Student: This site mixes charged helical side chains with hydrophobic ones on neighbouring strands and loops. How can one antibody suit both? The target is an immunity protein 35 domain-containing protein from Bacteroides fragilis.

Target: METKHLSAKEAMELAVQKREKELSLDVIMESIRERALNGFDYWMTFGVVTEKEEKFLRDNRYRISRFGNGCVQVYWKPKQA

Starting Fv: VH: EVQLVESGGGLVQPGKSLKLSCEASGFTFSDYLMHWVRQAPGRGLESVAYISSSGSTTKYADAVKGRFTVSRDNAKNLLFLQMNILKSEDTAMYYCARLGEREAYWGQGTMVTVSS VL: DIQMTQSPSSLPASLGDRVTINCQASQDIIKDLNWYQQKPGKAPKLLIYYASNLADGVPSRFSGSGSGRDSSFTISSLESEDIGSYYCQQGFNLYRTFGPGTKLEIK

A model of the two together, with the target as the first chain:
Amino acid sequence: METKHLSAKEAMELAVQKREKELSLDVIMESIRERALNGFDYWMTFGVVTEKEEKFLRDNRYRISRFGNGCVQVYWKPKQA
Amino acid sequence: EVQLVESGGGLVQPGKSLKLSCEASGFTFSDYLMHWVRQAPGRGLESVAYISSSGSTTKYADAVKGRFTVSRDNAKNLLFLQMNILKSEDTAMYYCARLGEREAYWGQGTMVTVSS
Amino acid sequence: DIQMTQSPSSLPASLGDRVTINCQASQDIIKDLNWYQQKPGKAPKLLIYYASNLADGVPSRFSGSGSGRDSSFTISSLESEDIGSYYCQQGFNLYRTFGPGTKLEIK
């Protein structure tokens, strides 16, 4: 009688997998720096940008878009009318 | 003019260590992420490591993890590759490179030969 | 890591031929792909950046195209100085990786 539930081991494995894809803030900022030095006004990644990192980026006037394919775009060009 | 000049290559026995240097000029070295790329004789290009502009972030090819260490001295415009526990498969020309998205700069390479 | 493959590995061709080299990435890299030429005994030289843009001083017979995982490189009419090896390289992440190379030879 019991619906199948996620075990504690399975939950831990999912959490480890997510943390392994997380980008450090240093990698994020270096990536943005390199794109900017090459004349781009955006950076894209399939890595995980955490909520804390997203807040840091928004606090520093970056805009973030998240797409259904798992891509995150960070950009620094002001919006145009 | 951007210039990258590698040095420190040579013939070494397996298990020994060697330190490569790269002197950069013609650009603000501390602004740029730098790369080491190697090429075994008759083979293709293989990324070895990168180091972020500040030196805070590095990454290595699996074949060299735990044996090689990349570092930089931004005050002296120097990039280094410390190679420990050298193996015959590490025999290659080693290039210092700045691999941008619109421009690329390579040194002339320094040859490392690991042989008994 | 983003793995790169290239085909063909060796390409014999005649002067004046149209030559095409293909490159595939293990994930979507958008258009962050460069092409390099390497002559024997020399460091690589950037030919194409961002999939399709010619680097400064590169002859117009060279071109590139593609996006996503698939890119191609073309020499419209092969000249004798085009002998060498050609490598694709992804620039999508900080750890740049290269294709295994294509050796272009005159037959």

Tutor: We can compare mutations against a template, the best design so far, numbering each chain sequentially. All structures and outcomes here are computed, not measured.

Student: Round one changes heavy-chain Tyr32 to Ser, Ser53 to Gly and Arg102 to Gln. The originals touch the target's Leu37, Glu30 and Asn38, respectively. Should I worry?

Tutor: Yes, predicted binding is far worse. No reliable pose emerges, and we cannot single out one mutation.

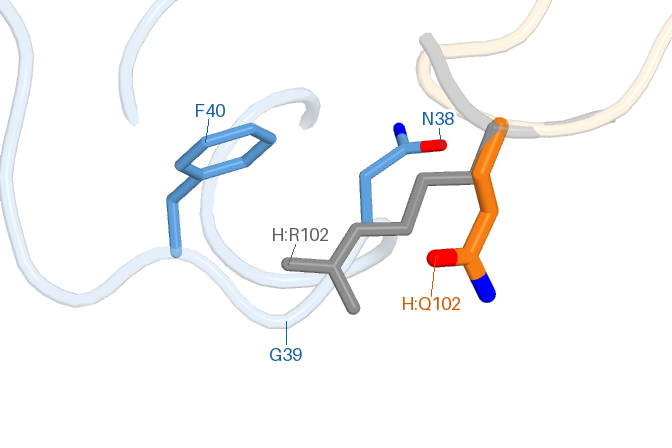
Heavy-chain Arg102 to Gln, overlaid on the earlier pose near Asn38 and Phe40, with the old side chain gray, the new orange and target residues blue. Dashes in these pictures mark polar contacts in a single prediction; only those that persist from model to model count as bonds in the text.

Student: Heavy-chain Arg102, in CDR-H3, hydrogen-bonds to the target's Asn38 and packs against it. Would Arg102 to Lys beat the template?

Tutor: Probably not; they are predicted to be even. Lysine bonds to Asn38's backbone and also contacts the target's Phe40, so another long, positive side chain apparently serves.

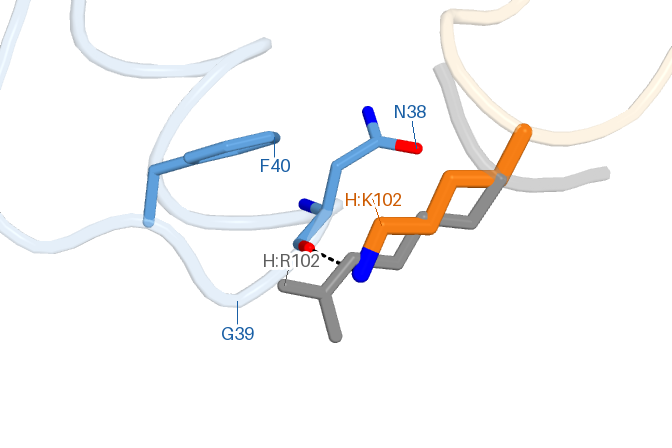
Heavy-chain Arg102 to Lys beside target Asn38 and Phe40.

Student: Light-chain Leu94, in CDR-L3, rests on the target's Val27, Glu30 and Ser31. Suppose we change Leu94 to Thr?

Tutor: Predicted binding weakens greatly, with no dependable pose. Threonine may be too short and polar to cover that helical surface.

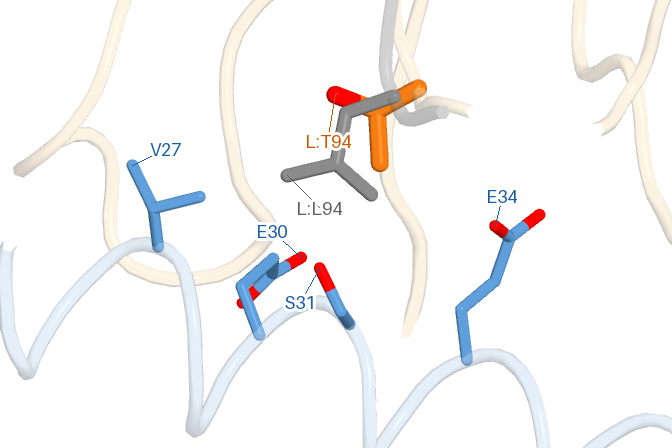
Light-chain Leu94 to Thr, overlaid on the earlier pose near target Val27, Glu30 and Ser31.

Student: Is heavy-chain Arg102 to Gly risky, given arginine's hold on the target's Asn38?

Tutor: Yes, binding is expected to be far worse, and the pose is uncertain. Losing the side chain probably costs contacts and loosens the loop.

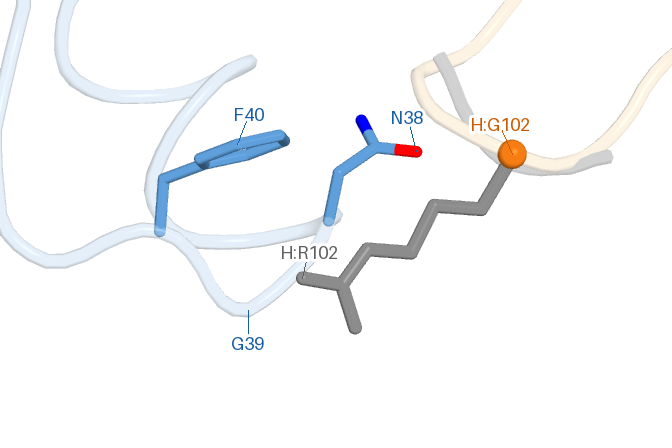
Heavy-chain Arg102 to Gly, overlaid on the earlier pose near target Asn38 and Phe40.

Student: Light-chain Ile30, in CDR-L1, touches the target's Met44. If Ile30 to Phe were built, would it win?

Tutor: Most likely, by a large predicted margin, so it becomes the template. The ring reaches the target's Phe46 and Cys71 as well as Met44, probably burying more hydrophobic surface.

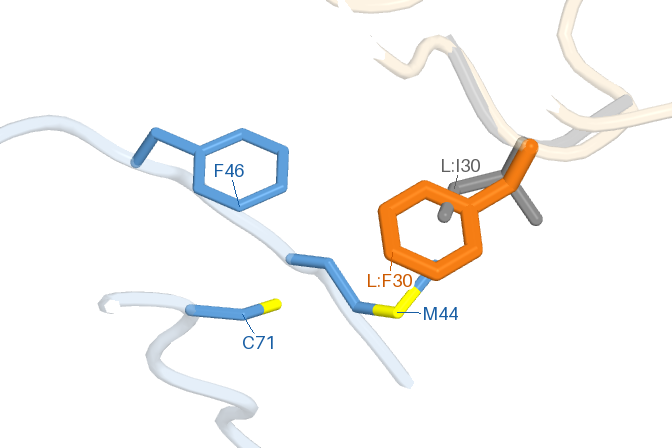
Light-chain Ile30 to Phe beside target Met44, Phe46 and Cys71.

Student: Light-chain Tyr50 lies against the target's Phe40 and hydrogen-bonds to its Tyr42. What happens with Tyr50 to Leu?

Tutor: Little change is predicted, and the template stays. Leucine keeps the Phe40 contact, though heavy-chain Glu101 loses its own. The Tyr42 bond disappears and seems dispensable.

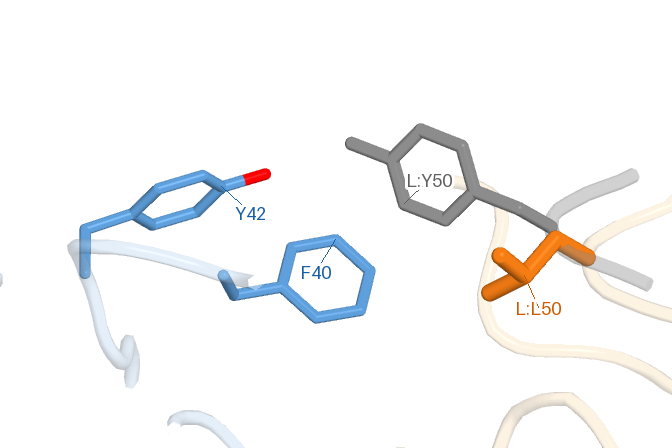
Light-chain Tyr50 to Leu beside target Phe40 and Tyr42.

Student: Light-chain Asp32 forms a salt bridge with the target's Arg35. Could Asp32 to Gln wreck binding?

Tutor: No, modelled binding holds level, so we keep the template. Glutamine hydrogen-bonds to Arg35, suggesting a neutral polar partner suffices.

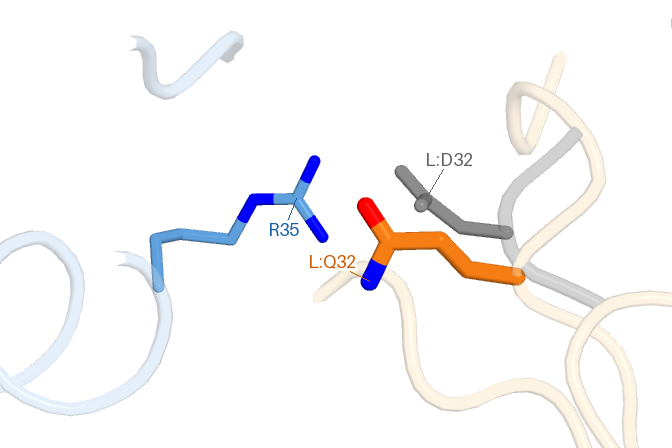
Light-chain Asp32 to Gln beside target Arg35.

Student: Would light-chain Phe30 to Gln outperform the ring that covers the target's Met44, Phe46 and Cys71?

Tutor: It is predicted to fall far short. Only the Met44 contact survives; an amide probably suits this greasy patch poorly.

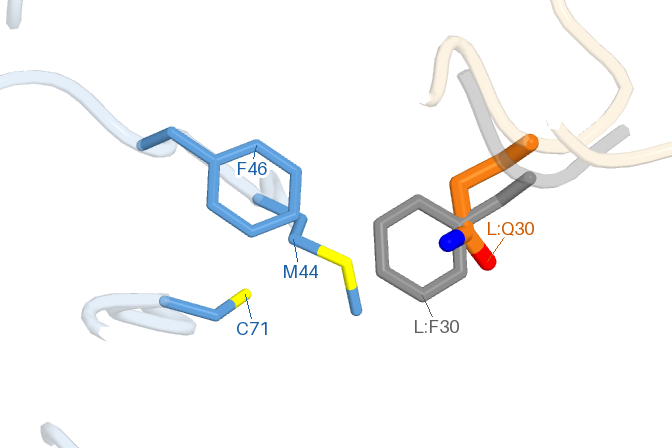
Light-chain Phe30 to Gln beside target Met44, Phe46 and Cys71.

Student: Suppose we change heavy-chain Arg102 to Thr, where arginine meets the target's Asn38?

Tutor: Predicted binding weakens. Threonine still hydrogen-bonds to Asn38 but no longer packs against it, so reach or charge may matter too.

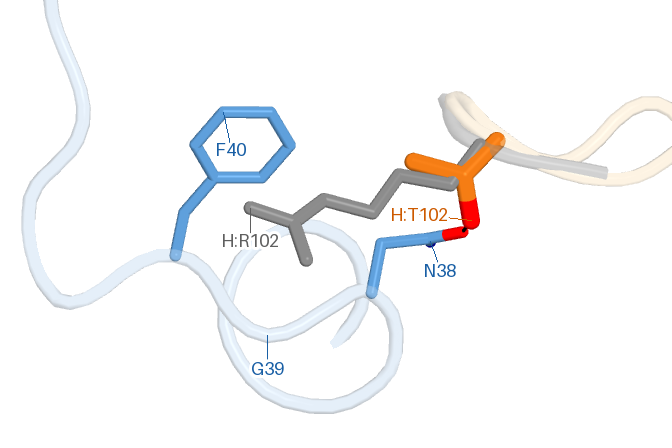
Heavy-chain Arg102 to Thr beside target Asn38 and Phe40.

Student: Heavy-chain Gly100 only grazes the target's Glu34 and Asn38. Should Gly100 to Gln worry me?

Tutor: No, it is expected to enhance binding, and we carry it forward. Glutamine brushes those two and Leu37, while light-chain Leu94 gains contact with Glu34 and heavy-chain Glu101 loses a backbone bond to Asn38. These shifts don't clearly explain the gain.

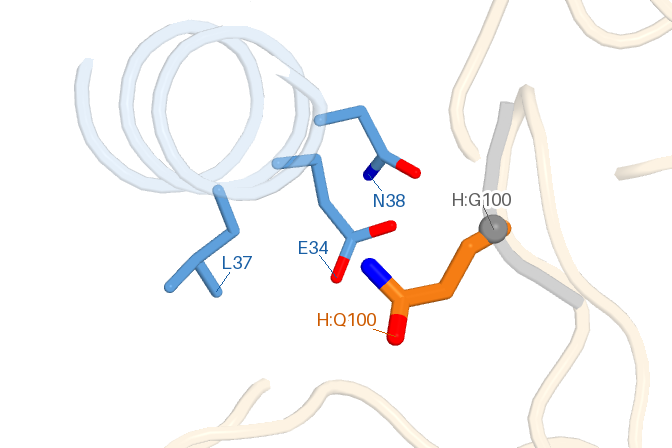
Heavy-chain Gly100 to Gln near target Glu34, Leu37 and Asn38.

Student: Heavy-chain Arg102 now touches the target's Phe40 as well as Asn38. Would Arg102 to Phe beat this template?

Tutor: Probably not; predicted binding is far worse, without a trustworthy pose. This loop may need arginine's hydrogen bonds, or its charge beside heavy-chain Glu101.

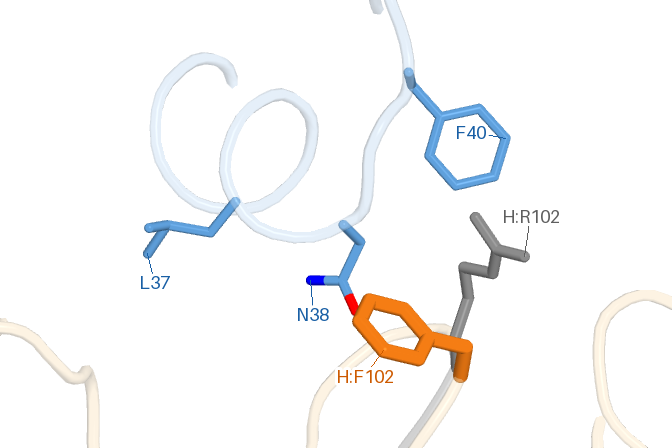
Heavy-chain Arg102 to Phe, overlaid on the earlier pose near target Leu37, Asn38 and Phe40.

Student: Heavy-chain Asp31, in CDR-H1, holds the target's Arg33 through a salt bridge and a backbone hydrogen bond. What would Asp31 to Tyr do?

Tutor: Very little, by prediction, so the template stands. The backbone bond persists without the salt bridge, which apparently adds little.

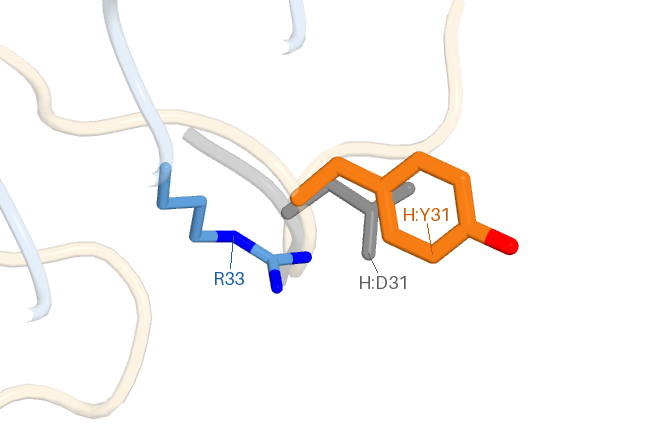
Heavy-chain Asp31 to Tyr beside target Arg33.

Student: Take heavy-chain Glu103 to Gly with light-chain Phe30 to Met and Asp32 to Ile. The originals skim the target's Asn38, cover Met44 and Phe46, and pair with Arg35, respectively. Is that dangerous?

Tutor: Yes, binding is predicted to worsen. Methionine keeps both contacts, but isoleucine scarcely meets Arg35, glycine makes no stable contact, and heavy-chain Glu101 slips off Asn38 and Phe40. Those losses may contribute, but no mutation is isolated.

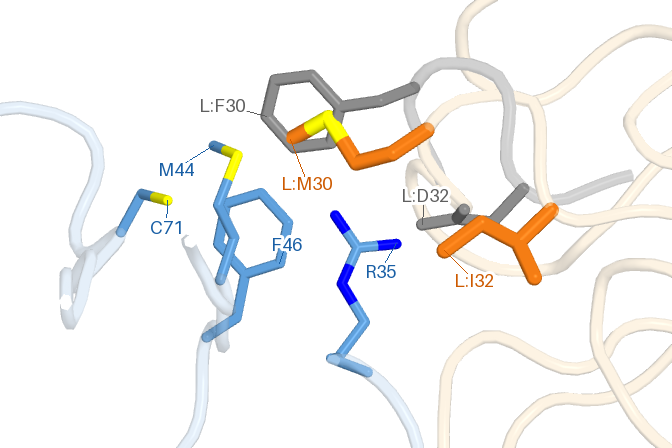
Light-chain Phe30 to Met and Asp32 to Ile near target Arg35, Met44 and Phe46.

Student: Light-chain Leu94 currently contacts the target's Glu30, Ser31 and Glu34. Would Leu94 to Phe come out ahead?

Tutor: It is predicted to fall far behind. The ring touches Val27, Glu30 and Ser31, while the heavy chain gains bonds to Ser24 and Asp26 but loses packing on Glu30 and Leu37. The extra bulk may displace the binder.

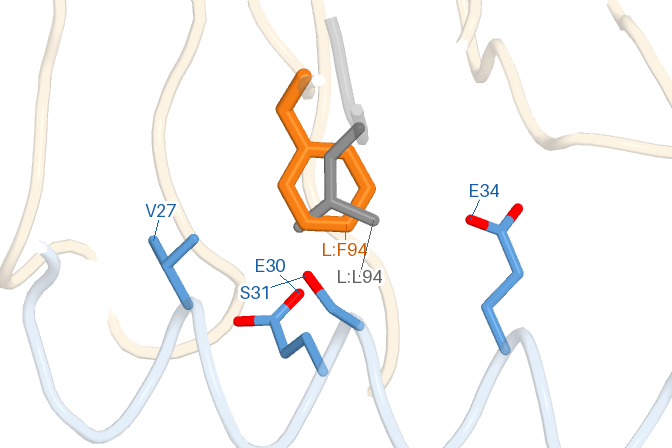
Light-chain Leu94 to Phe beside target Val27, Glu30, Ser31 and Glu34.

Student: Heavy-chain Leu33 and Ser53 meet the target's Glu30, and light-chain Asp32 pairs with its Arg35. Suppose we combine Leu33 to Arg, Ser53 to Thr and Asp32 to His?

Tutor: Modelled binding weakens greatly. Arginine pairs with Glu34, threonine keeps the Glu30 bonds, and histidine lies against Arg35 and Phe40. However, the salt bridges to Arg33 and Arg35 vanish, as does packing on Leu37. New contacts need not mean a better fit, though the culprit is unclear.

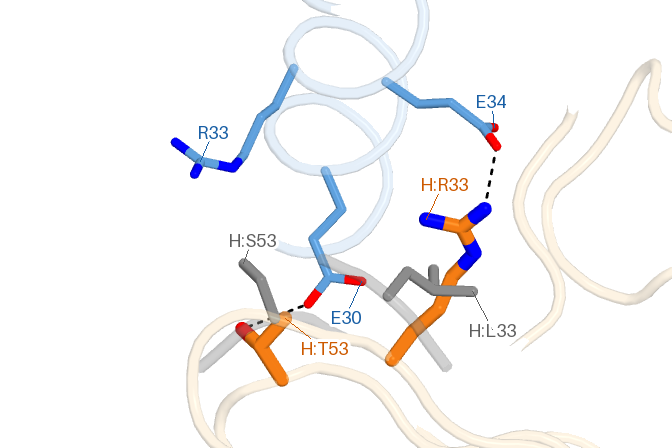
Heavy-chain Ser53 to Thr and Leu33 to Arg near target Glu30, Arg33 and Glu34.

Student: Consider heavy-chain Gln100 to Gly, Glu101 to Ile and Arg102 to Phe. Gln100 touches the target lightly, Glu101 pairs with its Arg35 but sits near Glu34, and both Glu101 and Arg102 contact Asn38 and Phe40. Should I fear for binding?

Tutor: No, it is predicted to improve, making this the template. Ile101 packs against Glu34, Arg35, Asn38 and Phe40, Phe102 against the last two, and Gly100 just grazes Glu34. Light-chain Gly91 gains a backbone bond to Arg35. Removing the repulsion between glutamates may help, and might make the positive charge at 102 unnecessary. Phe102 fared badly alone, so context matters, but credit belongs to the set.

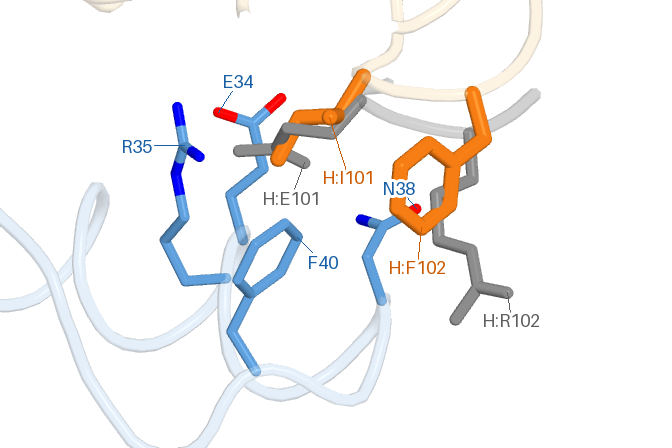
Heavy-chain Glu101 to Ile and Arg102 to Phe beside target Glu34, Arg35, Asn38 and Phe40.

Student: Heavy-chain Asp31 still holds the target's Arg33. Would Asp31 to Tyr beat this template?

Tutor: Probably not; they are predicted to be even. Tyrosine loses both bonds and merely brushes Arg33 and Leu37, again suggesting a tolerant position.

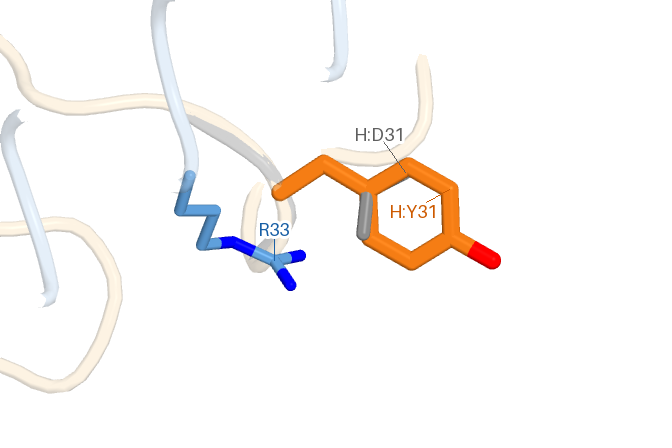
Heavy-chain Asp31 to Tyr near target Arg33.

Student: Which design is best overall?

Tutor: The round sixteen template, which differs from the start by light-chain Phe30 and heavy-chain Ile101 and Phe102. It is predicted to bind far better, with a confidently modelled interface.

Final design: VH: EVQLVESGGGLVQPGKSLKLSCEASGFTFSDYLMHWVRQAPGRGLESVAYISSSGSTTKYADAVKGRFTVSRDNAKNLLFLQMNILKSEDTAMYYCARLGIFEAYWGQGTMVTVSS VL: DIQMTQSPSSLPASLGDRVTINCQASQDIFKDLNWYQQKPGKAPKLLIYYASNLADGVPSRFSGSGSGRDSSFTISSLESEDIGSYYCQQGFNLYRTFGPGTKLEIK

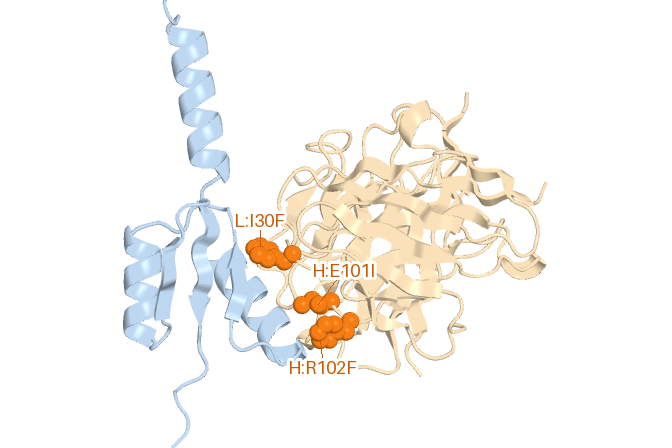
The final complex, with the target pale blue, the binder pale orange and side chains that differ from the start as orange spheres.

Student: So what does this target want?

Tutor: The predictions favor an aromatic ring at light-chain 30 over the target's Met44 and Phe46, and leucine at light-chain 94 against the helix. Over the target's Asn38 and Phe40, they favor heavy-chain Ile101 and Phe102 together, with Gly100; if Glu101 stays, position 102 does best long and positive.

The target's charges retain partners: Glu30 has heavy-chain Ser53, Glu34 has light-chain Arg96, and Arg35 has light-chain Asp32, where glutamine also serves. Heavy-chain 31 and light-chain 50 tolerate the swaps tried. The predictions argue against glutamine at light-chain 30, threonine or phenylalanine at light-chain 94, and shortening heavy-chain 102 or making it aromatic on its own.